# Editing a minibinder against the FKBP-type domain of trigger factor

The target was the FKBP-type prolyl isomerase domain of trigger factor from Azorhizobium caulinodans. Trigger factor is a bacterial chaperone that helps newly made proteins fold.

Target sequence: GDRITVDFVGSIDGVPFEGGAGEDVPVVIGSNSFIPGFEEQLIGLSAGEERTINVTFPTNYLSAQLAGKDASFAVKAKQVEAPGEL

The starting binder, 91 residues long: SNNSADERRLRRLMKELIKAFKKLSPKQKKIVRSIFRVAKTLGVNAGIQLLREDPKLPKELKKRAIEFLRALQEIHNSEMFEMIIAELEKN

Computed backbone of the complex, before any changes:
Amino acid sequence: GDRITVDFVGSIDGVPFEGGAGEDVPVVIGSNSFIPGFEEQLIGLSAGEERTINVTFPTNYLSAQLAGKDASFAVKAKQVEAPGEL
Amino acid sequence: SNNSADERRLRRLMKELIKAFKKLSPKQKKIVRSIFRVAKTLGVNAGIQLLREDPKLPKELKKRAIEFLRALQEIHNSEMFEMIIAELEKN
Repeated sequence: GDRITVDFVGSIDGVPFEGGAGEDVPVVIGSNSFIPGFEEQLIGLSAGEERTINVTFPTNYLSAQLAGKDASFAVKAKQVEAPGEL
Repeated sequence: SNNSADERRLRRLMKELIKAFKKLSPKQKKIVRSIFRVAKTLGVNAGIQLLREDPKLPKELKKRAIEFLRALQEIHNSEMFEMIIAELEKN
């Protein structure tokens, strides 16, 4: 799938959580490297576009602070590369 | 479940990772810190992907970081995860 480079800010109950922001993170759609639901909600983004997506961290998530929580991620796509363009 | 053996393994891997981390330049250290924050927030496999793809990090550092993160997934120790993040921020 497409490779989408993003900036993101994660929030729980409207409040950004510590360590929940990142820049220039490549996300390959279909890689299954990210928390459940994250990759598929980025499908269709174009460079420069922003999207708020919602995920629920698994109840057995490694970070106890995040496990079982509903989070929103404000995501900005900085670059989108189709598989043949990599 | 043998928590003390698992904890000893994680502590050994953490020690080796910190040793490799201390050899890094300031710019390389910032990269590793950012990757571990991604590992916490978006998943350990995301962090491992970033480690593998980074062109600036030494291979020894990548090996130690991936070994630690894999063991952390297997053993499922949230306290040790927070400890390594804090240690990387401190050093």

The site centered on an aromatic pocket formed by target F8, F34, F38 and F73. Around it lay a strand carrying target E23, V25, P26 and V28, and several loops, including one running from N60 to L66.

At the start, the end of binder helix 2 placed L42 in that pocket, with T41 alongside. Helix 3 rested against target P26 and S33, while binder L72, H76 and F81 gathered around target L62. All structures and binding effects here were computed from models, not measured.

## Step 1: S34N

Binder S34, in helix 2, had no lasting contact with the target. The S34N variant was predicted to be better able to bind, and it became the best design so far.

The asparagine hydrogen-bonded to the backbone of target E23, probably because its amide reached farther than serine's hydroxyl. Elsewhere, binder R37 met target G19, binder T41 met target F8, and binder S78 gained a hydrogen bond to the backbone of target L62.

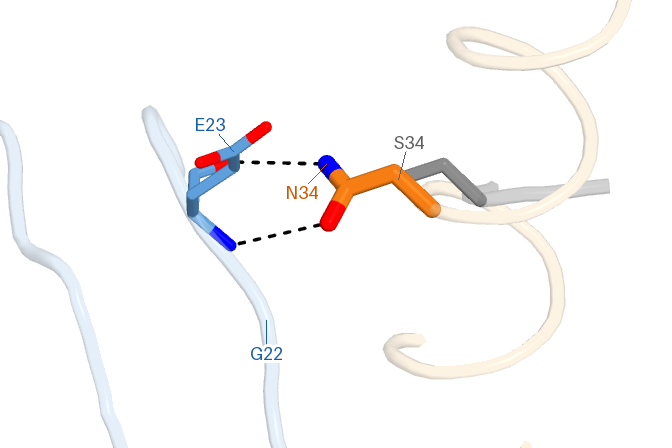
S34N near target G22 and E23, with the old side chain in gray, the new one in orange and target residues in blue. Each close-up shows one of several predicted models, with close polar atoms joined by dashes; some don't hold up in repeat predictions, and the text doesn't count them.

## Step 2: L72R

Binder L72, in helix 4, only grazed target L62. With L72R applied, predicted binding went down sharply, so leucine stayed.

The arginine did lie against target L62, but binder H76 and S78 lost hydrogen bonds to that loop's backbone. A long, charged side chain may have unsettled the fit around this nonpolar spot.

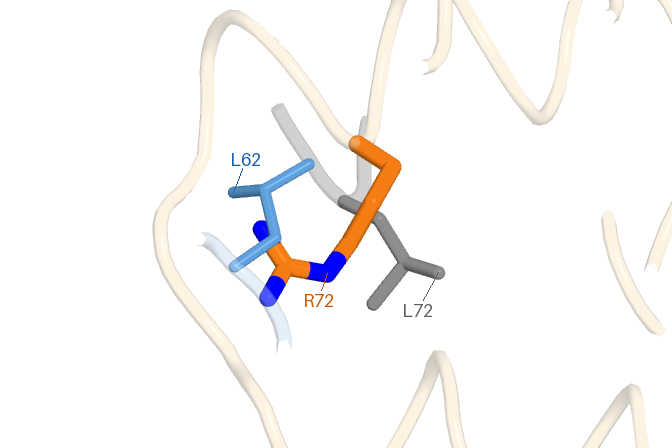
L72R beside target L62.

## Step 3: N77V

Binder N77, in the loop before helix 5, brushed target L62. The N77V change hurt modelled binding and was dropped.

Valine made no stable contact. Binder E82 gained a hydrogen bond to target S63, but binder H76 and S78 lost theirs to the target backbone. Asparagine tolerates backbone angles that valine resists, so the edit may have reshaped the binder's loop.

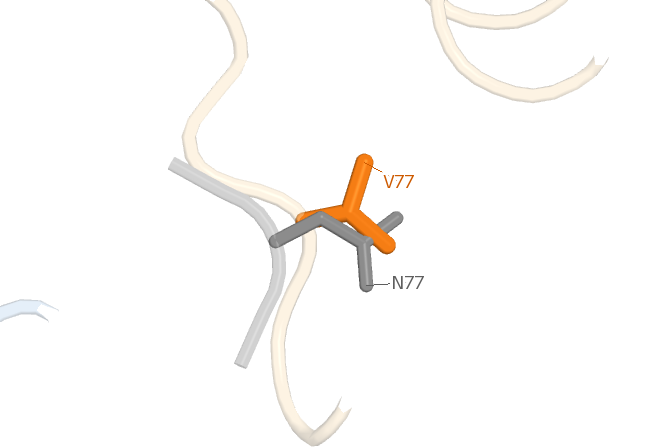
N77V, with no target residue close enough to be drawn.

## Step 4: L50S and H76N

Binder L50, in helix 3, lay against target V25 and P26. Binder H76, in a loop, touched target L62 and hydrogen-bonded to the backbone of target N60. The binder was altered by L50S and H76N together. Its predicted grip stayed about as it was, and the pair was not kept.

The serine only skimmed the strand, while the asparagine kept the contact with target L62 but lost the hydrogen bond. Either both edits mattered little or their effects cancelled.

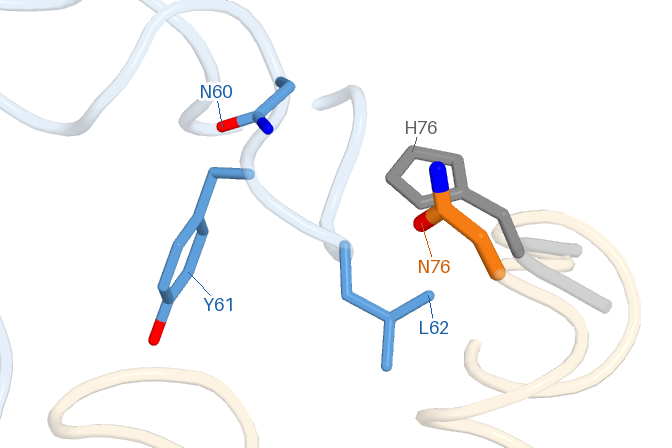
H76N, one of the paired edits, with target N60, Y61 and L62.

## Step 5: H76N

Next came H76N alone, replacing the histidine that bonded to target N60. It hurt predicted binding, and histidine was retained.

The asparagine scarcely reached target L62, the bond to target N60 vanished, and binder S78 lost its bonds to target L62 and A64. Histidine's longer reach and flat ring probably helped hold this region together.

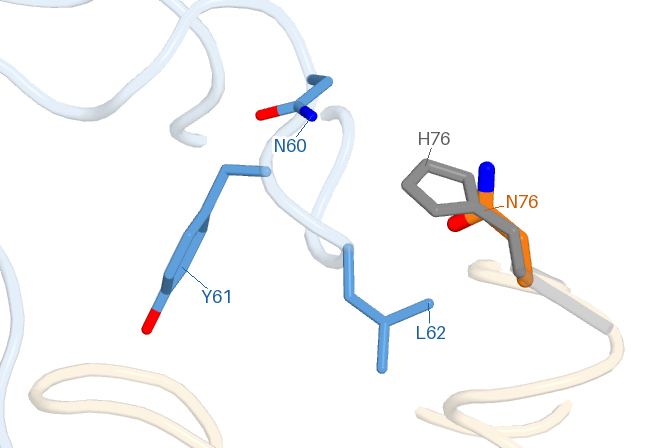
H76N alone, with target N60, Y61 and L62.

## Step 6: L50S

L50S alone removed the leucine resting on target V25 and P26. This variant was expected to bind better and became the best design so far.

The serine made only faint contact, but binder E53 now touched target P26, and binder K40 touched target S63. A smaller residue may have let helix 3 settle against the strand. In step 4, H76N had apparently masked this gain.

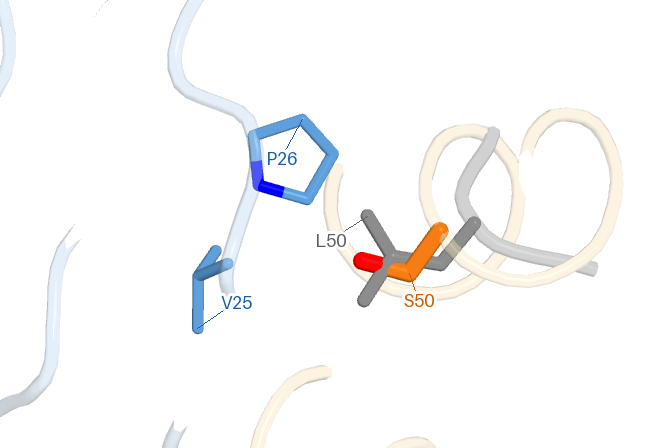
L50S beside target V25 and P26.

## Step 7: T41K

Binder T41 nestled among target F8, F17, G20 and F73, with hydrogen bonds to target G19 and Y61. When T41K was applied, computed binding fell steeply, and the edit was discarded.

Lysine still touched target F8 and F17 and bonded to the backbone of G20, but lost the links to G19, Y61 and F73. This aromatic corner probably had little room for a long, charged residue.

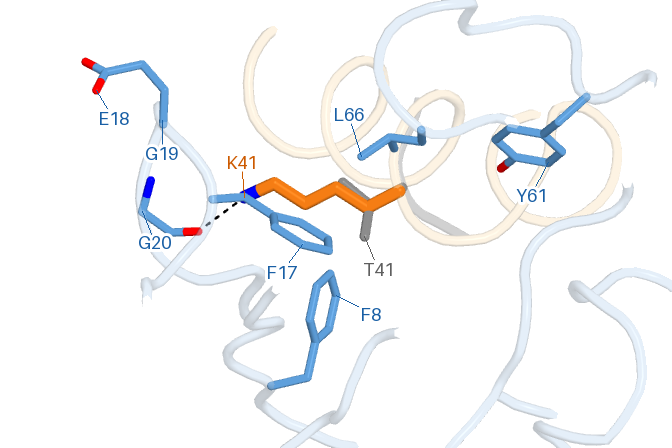
T41K among target F8, F17, G19, G20 and Y61.

## Step 8: L42M

Binder L42 filled the aromatic pocket, its backbone hydrogen-bonded to that of target I35. The L42M change badly hurt predicted binding, so leucine remained.

Methionine kept those contacts and added others with target I35 and Y61. However, binder K40 lost its backbone bond to target Y61, and binder V38 lost touch with target F8. The pocket may prefer leucine's compact, branched shape to a longer, more flexible chain.

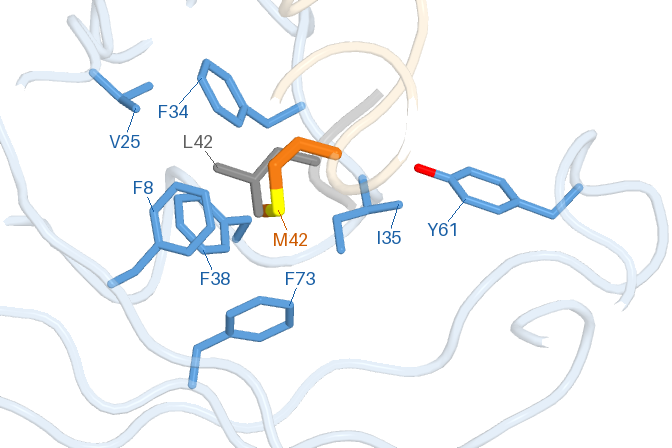
L42M among target F8, F34, I35, F38, Y61 and F73.

## Step 9: N34T and A39G

In helix 2, binder N34 bonded to the backbone of target E23, and binder A39 grazed target Y61. N34T and A39G were made together. The modelled grip loosened greatly, and neither was kept.

Threonine had no lasting contact, much like the original serine, while glycine still grazed target Y61. Losing the E23 bond could have mattered, as could glycine's tendency to weaken helices, but this step could not separate them.

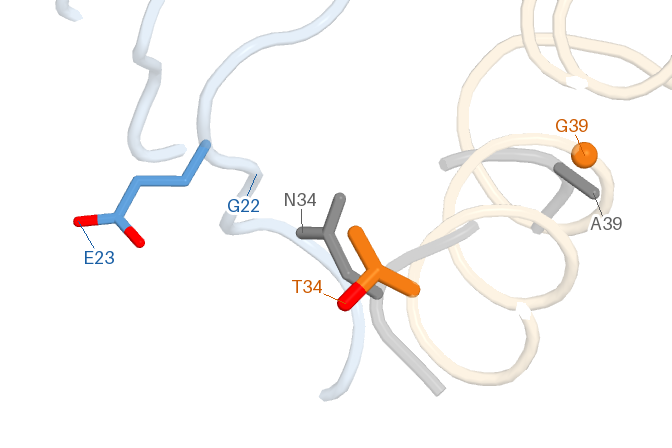
The N34T and A39G variant, with target G22 and E23.

## Step 10: N45D

N45D put a negative charge on a helix 3 residue that touched target S33. It did not appreciably change predicted binding and was set aside.

Aspartate, similar in shape to asparagine, made the same contact, suggesting that the added charge mattered little here.

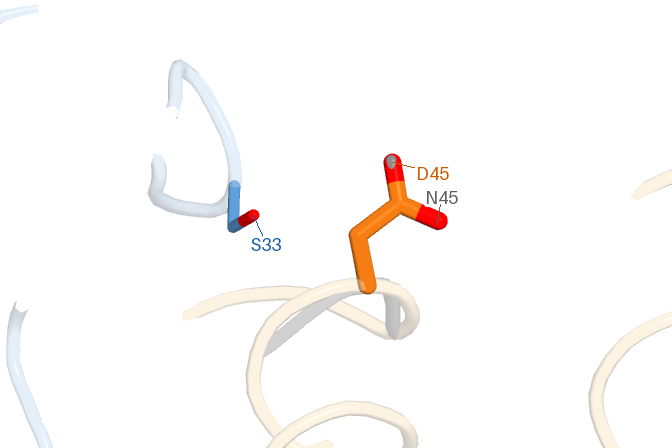
N45D beside target S33.

## Step 11: V38T

Binder V38, in helix 2, sat against target F8 and V25. The V38T variant was predicted to be less able to bind, so valine stayed.

Threonine kept target V25 but lost F8, and binder S78 lost its hydrogen bonds to the target. The edit exchanged a methyl group for a hydroxyl, probably a poor match for this greasy surface.

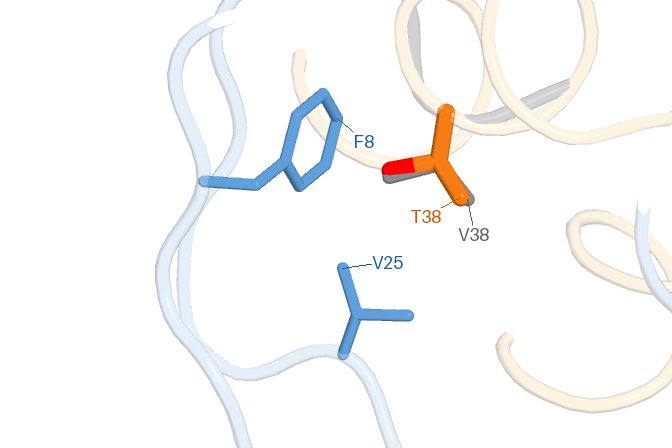
V38T beside target F8 and V25.

## Step 12: T41S and F81L

Binder T41 occupied the aromatic corner by target F8, F17 and F73, while binder F81, in helix 5, leaned on target L62. With T41S and F81L applied, predicted binding went up, and both entered the best design so far.

Serine touched target F8 and F17 without threonine's hydrogen bonds, and leucine reached target S63 as well as L62. Binder K40 gained a bond to the backbone of target E18. Smaller side chains may have eased the fit, though neither edit was tested alone.

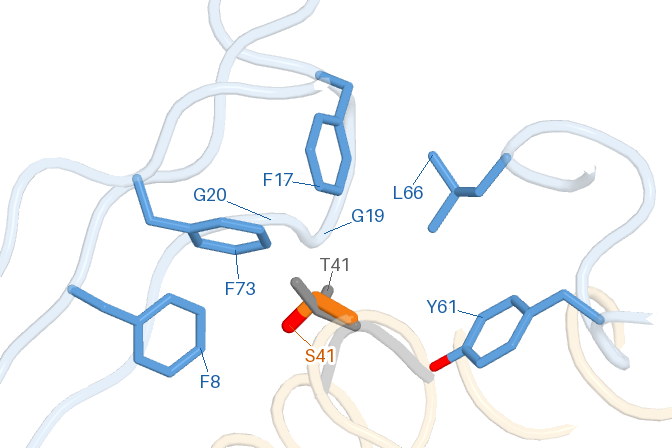
T41S among target F8, F17, G19, Y61 and F73.

## Step 13: A86K

Binder A86, in helix 5, made no regular contact with the target. The A86K change was roughly neutral for computed binding and was not adopted.

Lysine found no partner either, probably because this position lay outside the interface.

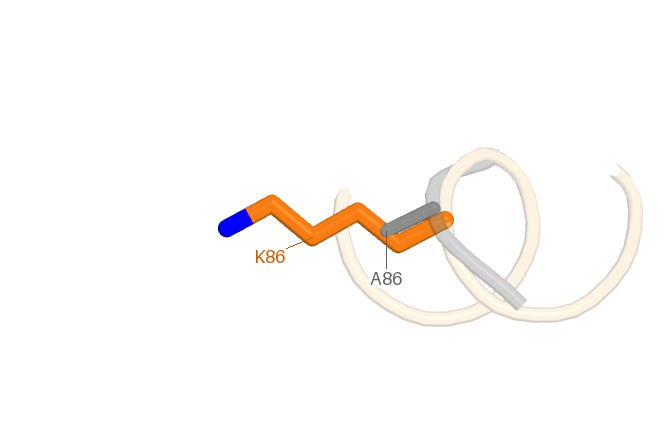
A86K, with no target residue near enough to appear.

## Step 14: S50P

Binder S50 skimmed target V25 and P26. After S50P, the binder's predicted grip was much as before, and serine stayed.

Proline rested on target P26, while binder Q49 and E53 lost their contacts with it. Serine and proline are both smaller than leucine, so size may have mattered more than polarity here.

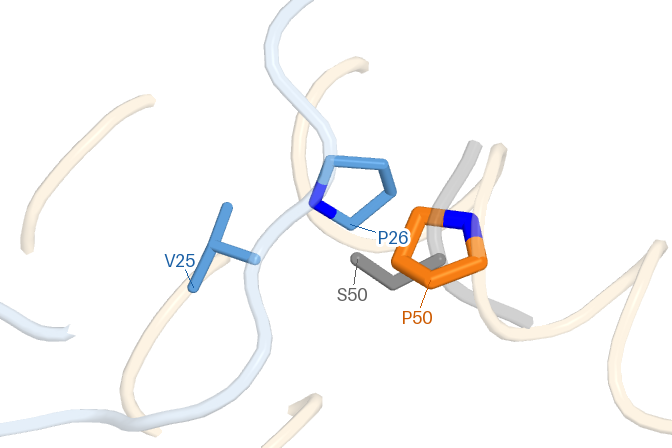
S50P beside target V25 and P26.

## Step 15: E7L and E53L

E7L and E53L each replaced a glutamate. Binder E7, in helix 1, had no stable target contact, while binder E53, in helix 3, formed a salt bridge with target R3 and touched P26. The pair helped predicted binding and joined the best design so far.

Binder L7 remained out of contact, and L53 lay against target R3 and P26. Binder Q49 traded its bond to target P26 for bonds to S31 and the V28 backbone. Exposed salt bridges often contribute little, so nonpolar packing may have served better, but an effect of E7L could not be excluded.

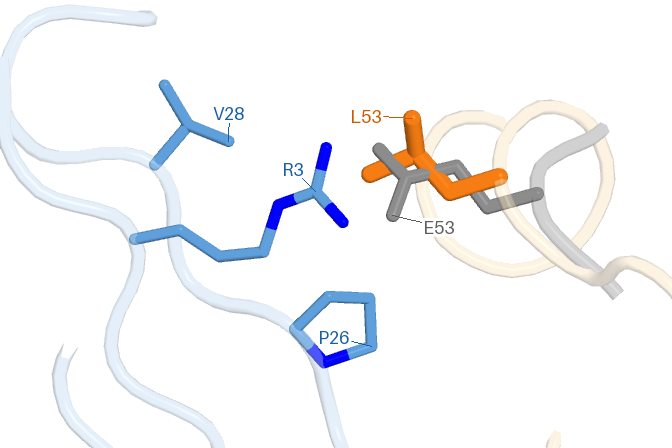
E53L with target R3, P26 and V28.

## Step 16: K30H and S78I

Binder K30, in helix 2, formed a salt bridge with target E23. Binder S78, in helix 5, bonded to the backbone of target L62 and A64. The variant with K30H and S78I was expected to bind less well and was dropped.

Histidine offered target E23 a hydrogen bond in place of the salt bridge. Isoleucine, lacking a hydroxyl, simply rested on target L62, which binder L72 and L81 no longer touched. Either the lost charge pairing or crowding at the loop could have been responsible.

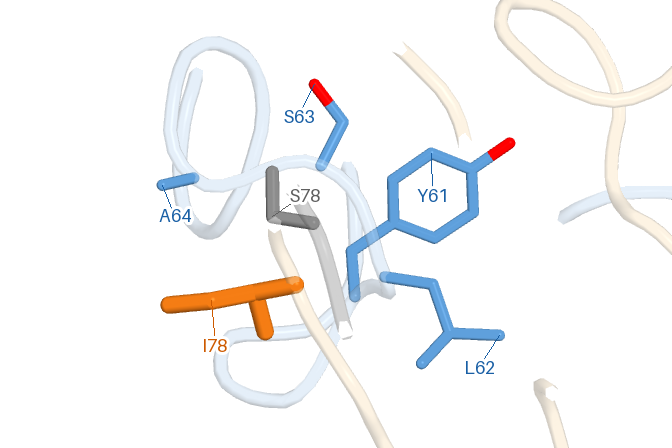
S78I beside target Y61, L62, S63 and A64.

## Step 17: Q49M

Binder Q49, in helix 3, hydrogen-bonded to target S31, S33 and the V28 backbone. With Q49M applied, modelled binding stayed about flat, so glutamine remained.

Methionine kept only the packing against target V28. The hydrogen bonds may have offered little advantage over bonds to water.

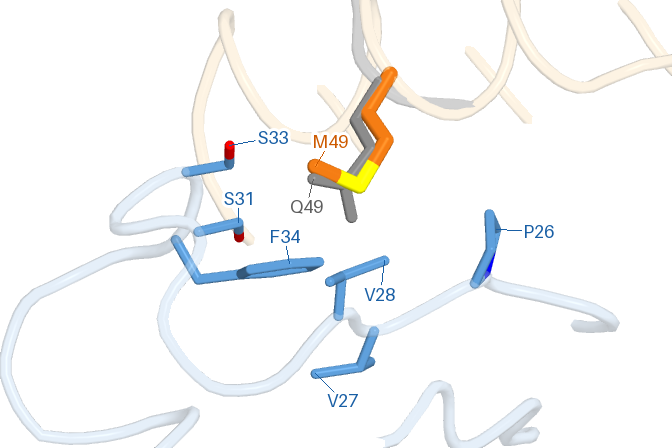
Q49M near target P26, V28, S31 and S33.

## Step 18: R37Q

Binder R37, in helix 2, touched target G19 and bonded to the backbone of target A21. The R37Q change was about neutral for predicted binding and was not kept.

Glutamine retained the contact with target G19 but lost the hydrogen bond, which was apparently dispensable.

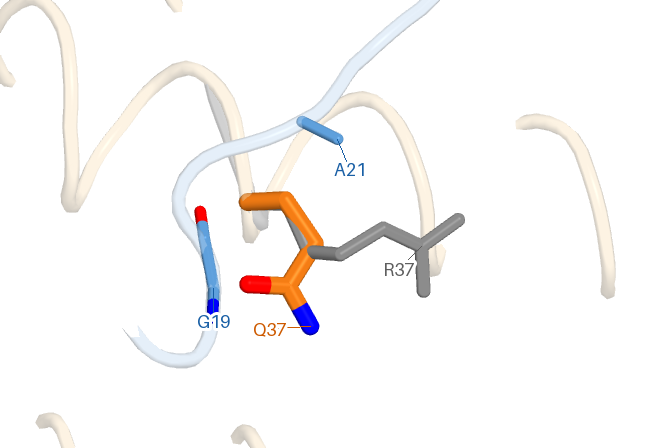
R37Q beside target G19 and A21.

## The final design

The best design overall came from step 15 and carried E7L, S34N, T41S, L50S, E53L and F81L. It was predicted to bind far better than the starting binder, and its interface was modelled with confidence.

Final sequence: SNNSADLRRLRRLMKELIKAFKKLSPKQKKIVRNIFRVAKSLGVNAGIQSLRLDPKLPKELKKRAIEFLRALQEIHNSEMLEMIIAELEKN

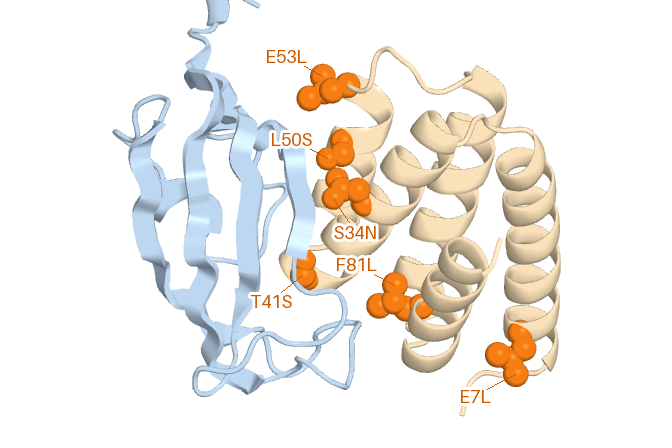
The final complex, with the target in pale blue, the binder in pale orange and side chains that differ from the start as orange spheres.

## What this target wants from a binder

At the aromatic pocket, the predictions favored compact nonpolar residues: leucine at binder position 42 and valine at 38, with a small serine or threonine at 41. Along the target strand, they favored asparagine at binder position 34 to reach the E23 backbone, and a small residue at 50. Leucine at binder position 53 also fitted, although it was only tested alongside E7L.

Around target L62, the favored binder arrangement was histidine at 76 and serine at 78 for hydrogen bonds to the target backbone, asparagine between them, and leucines at 72 and 81 for packing. The evidence for 78 and 81 came from paired edits. Binder positions 37, 45, 49 and 86 each tolerated the substitution tried.

The predictions argued against long, charged residues at binder positions 41 and 72, methionine at 42 and a polar threonine at 38. They also counselled care with the hydrogen bonds to the backbone of the target's L62 loop, which went missing in many of the variants predicted to bind less well.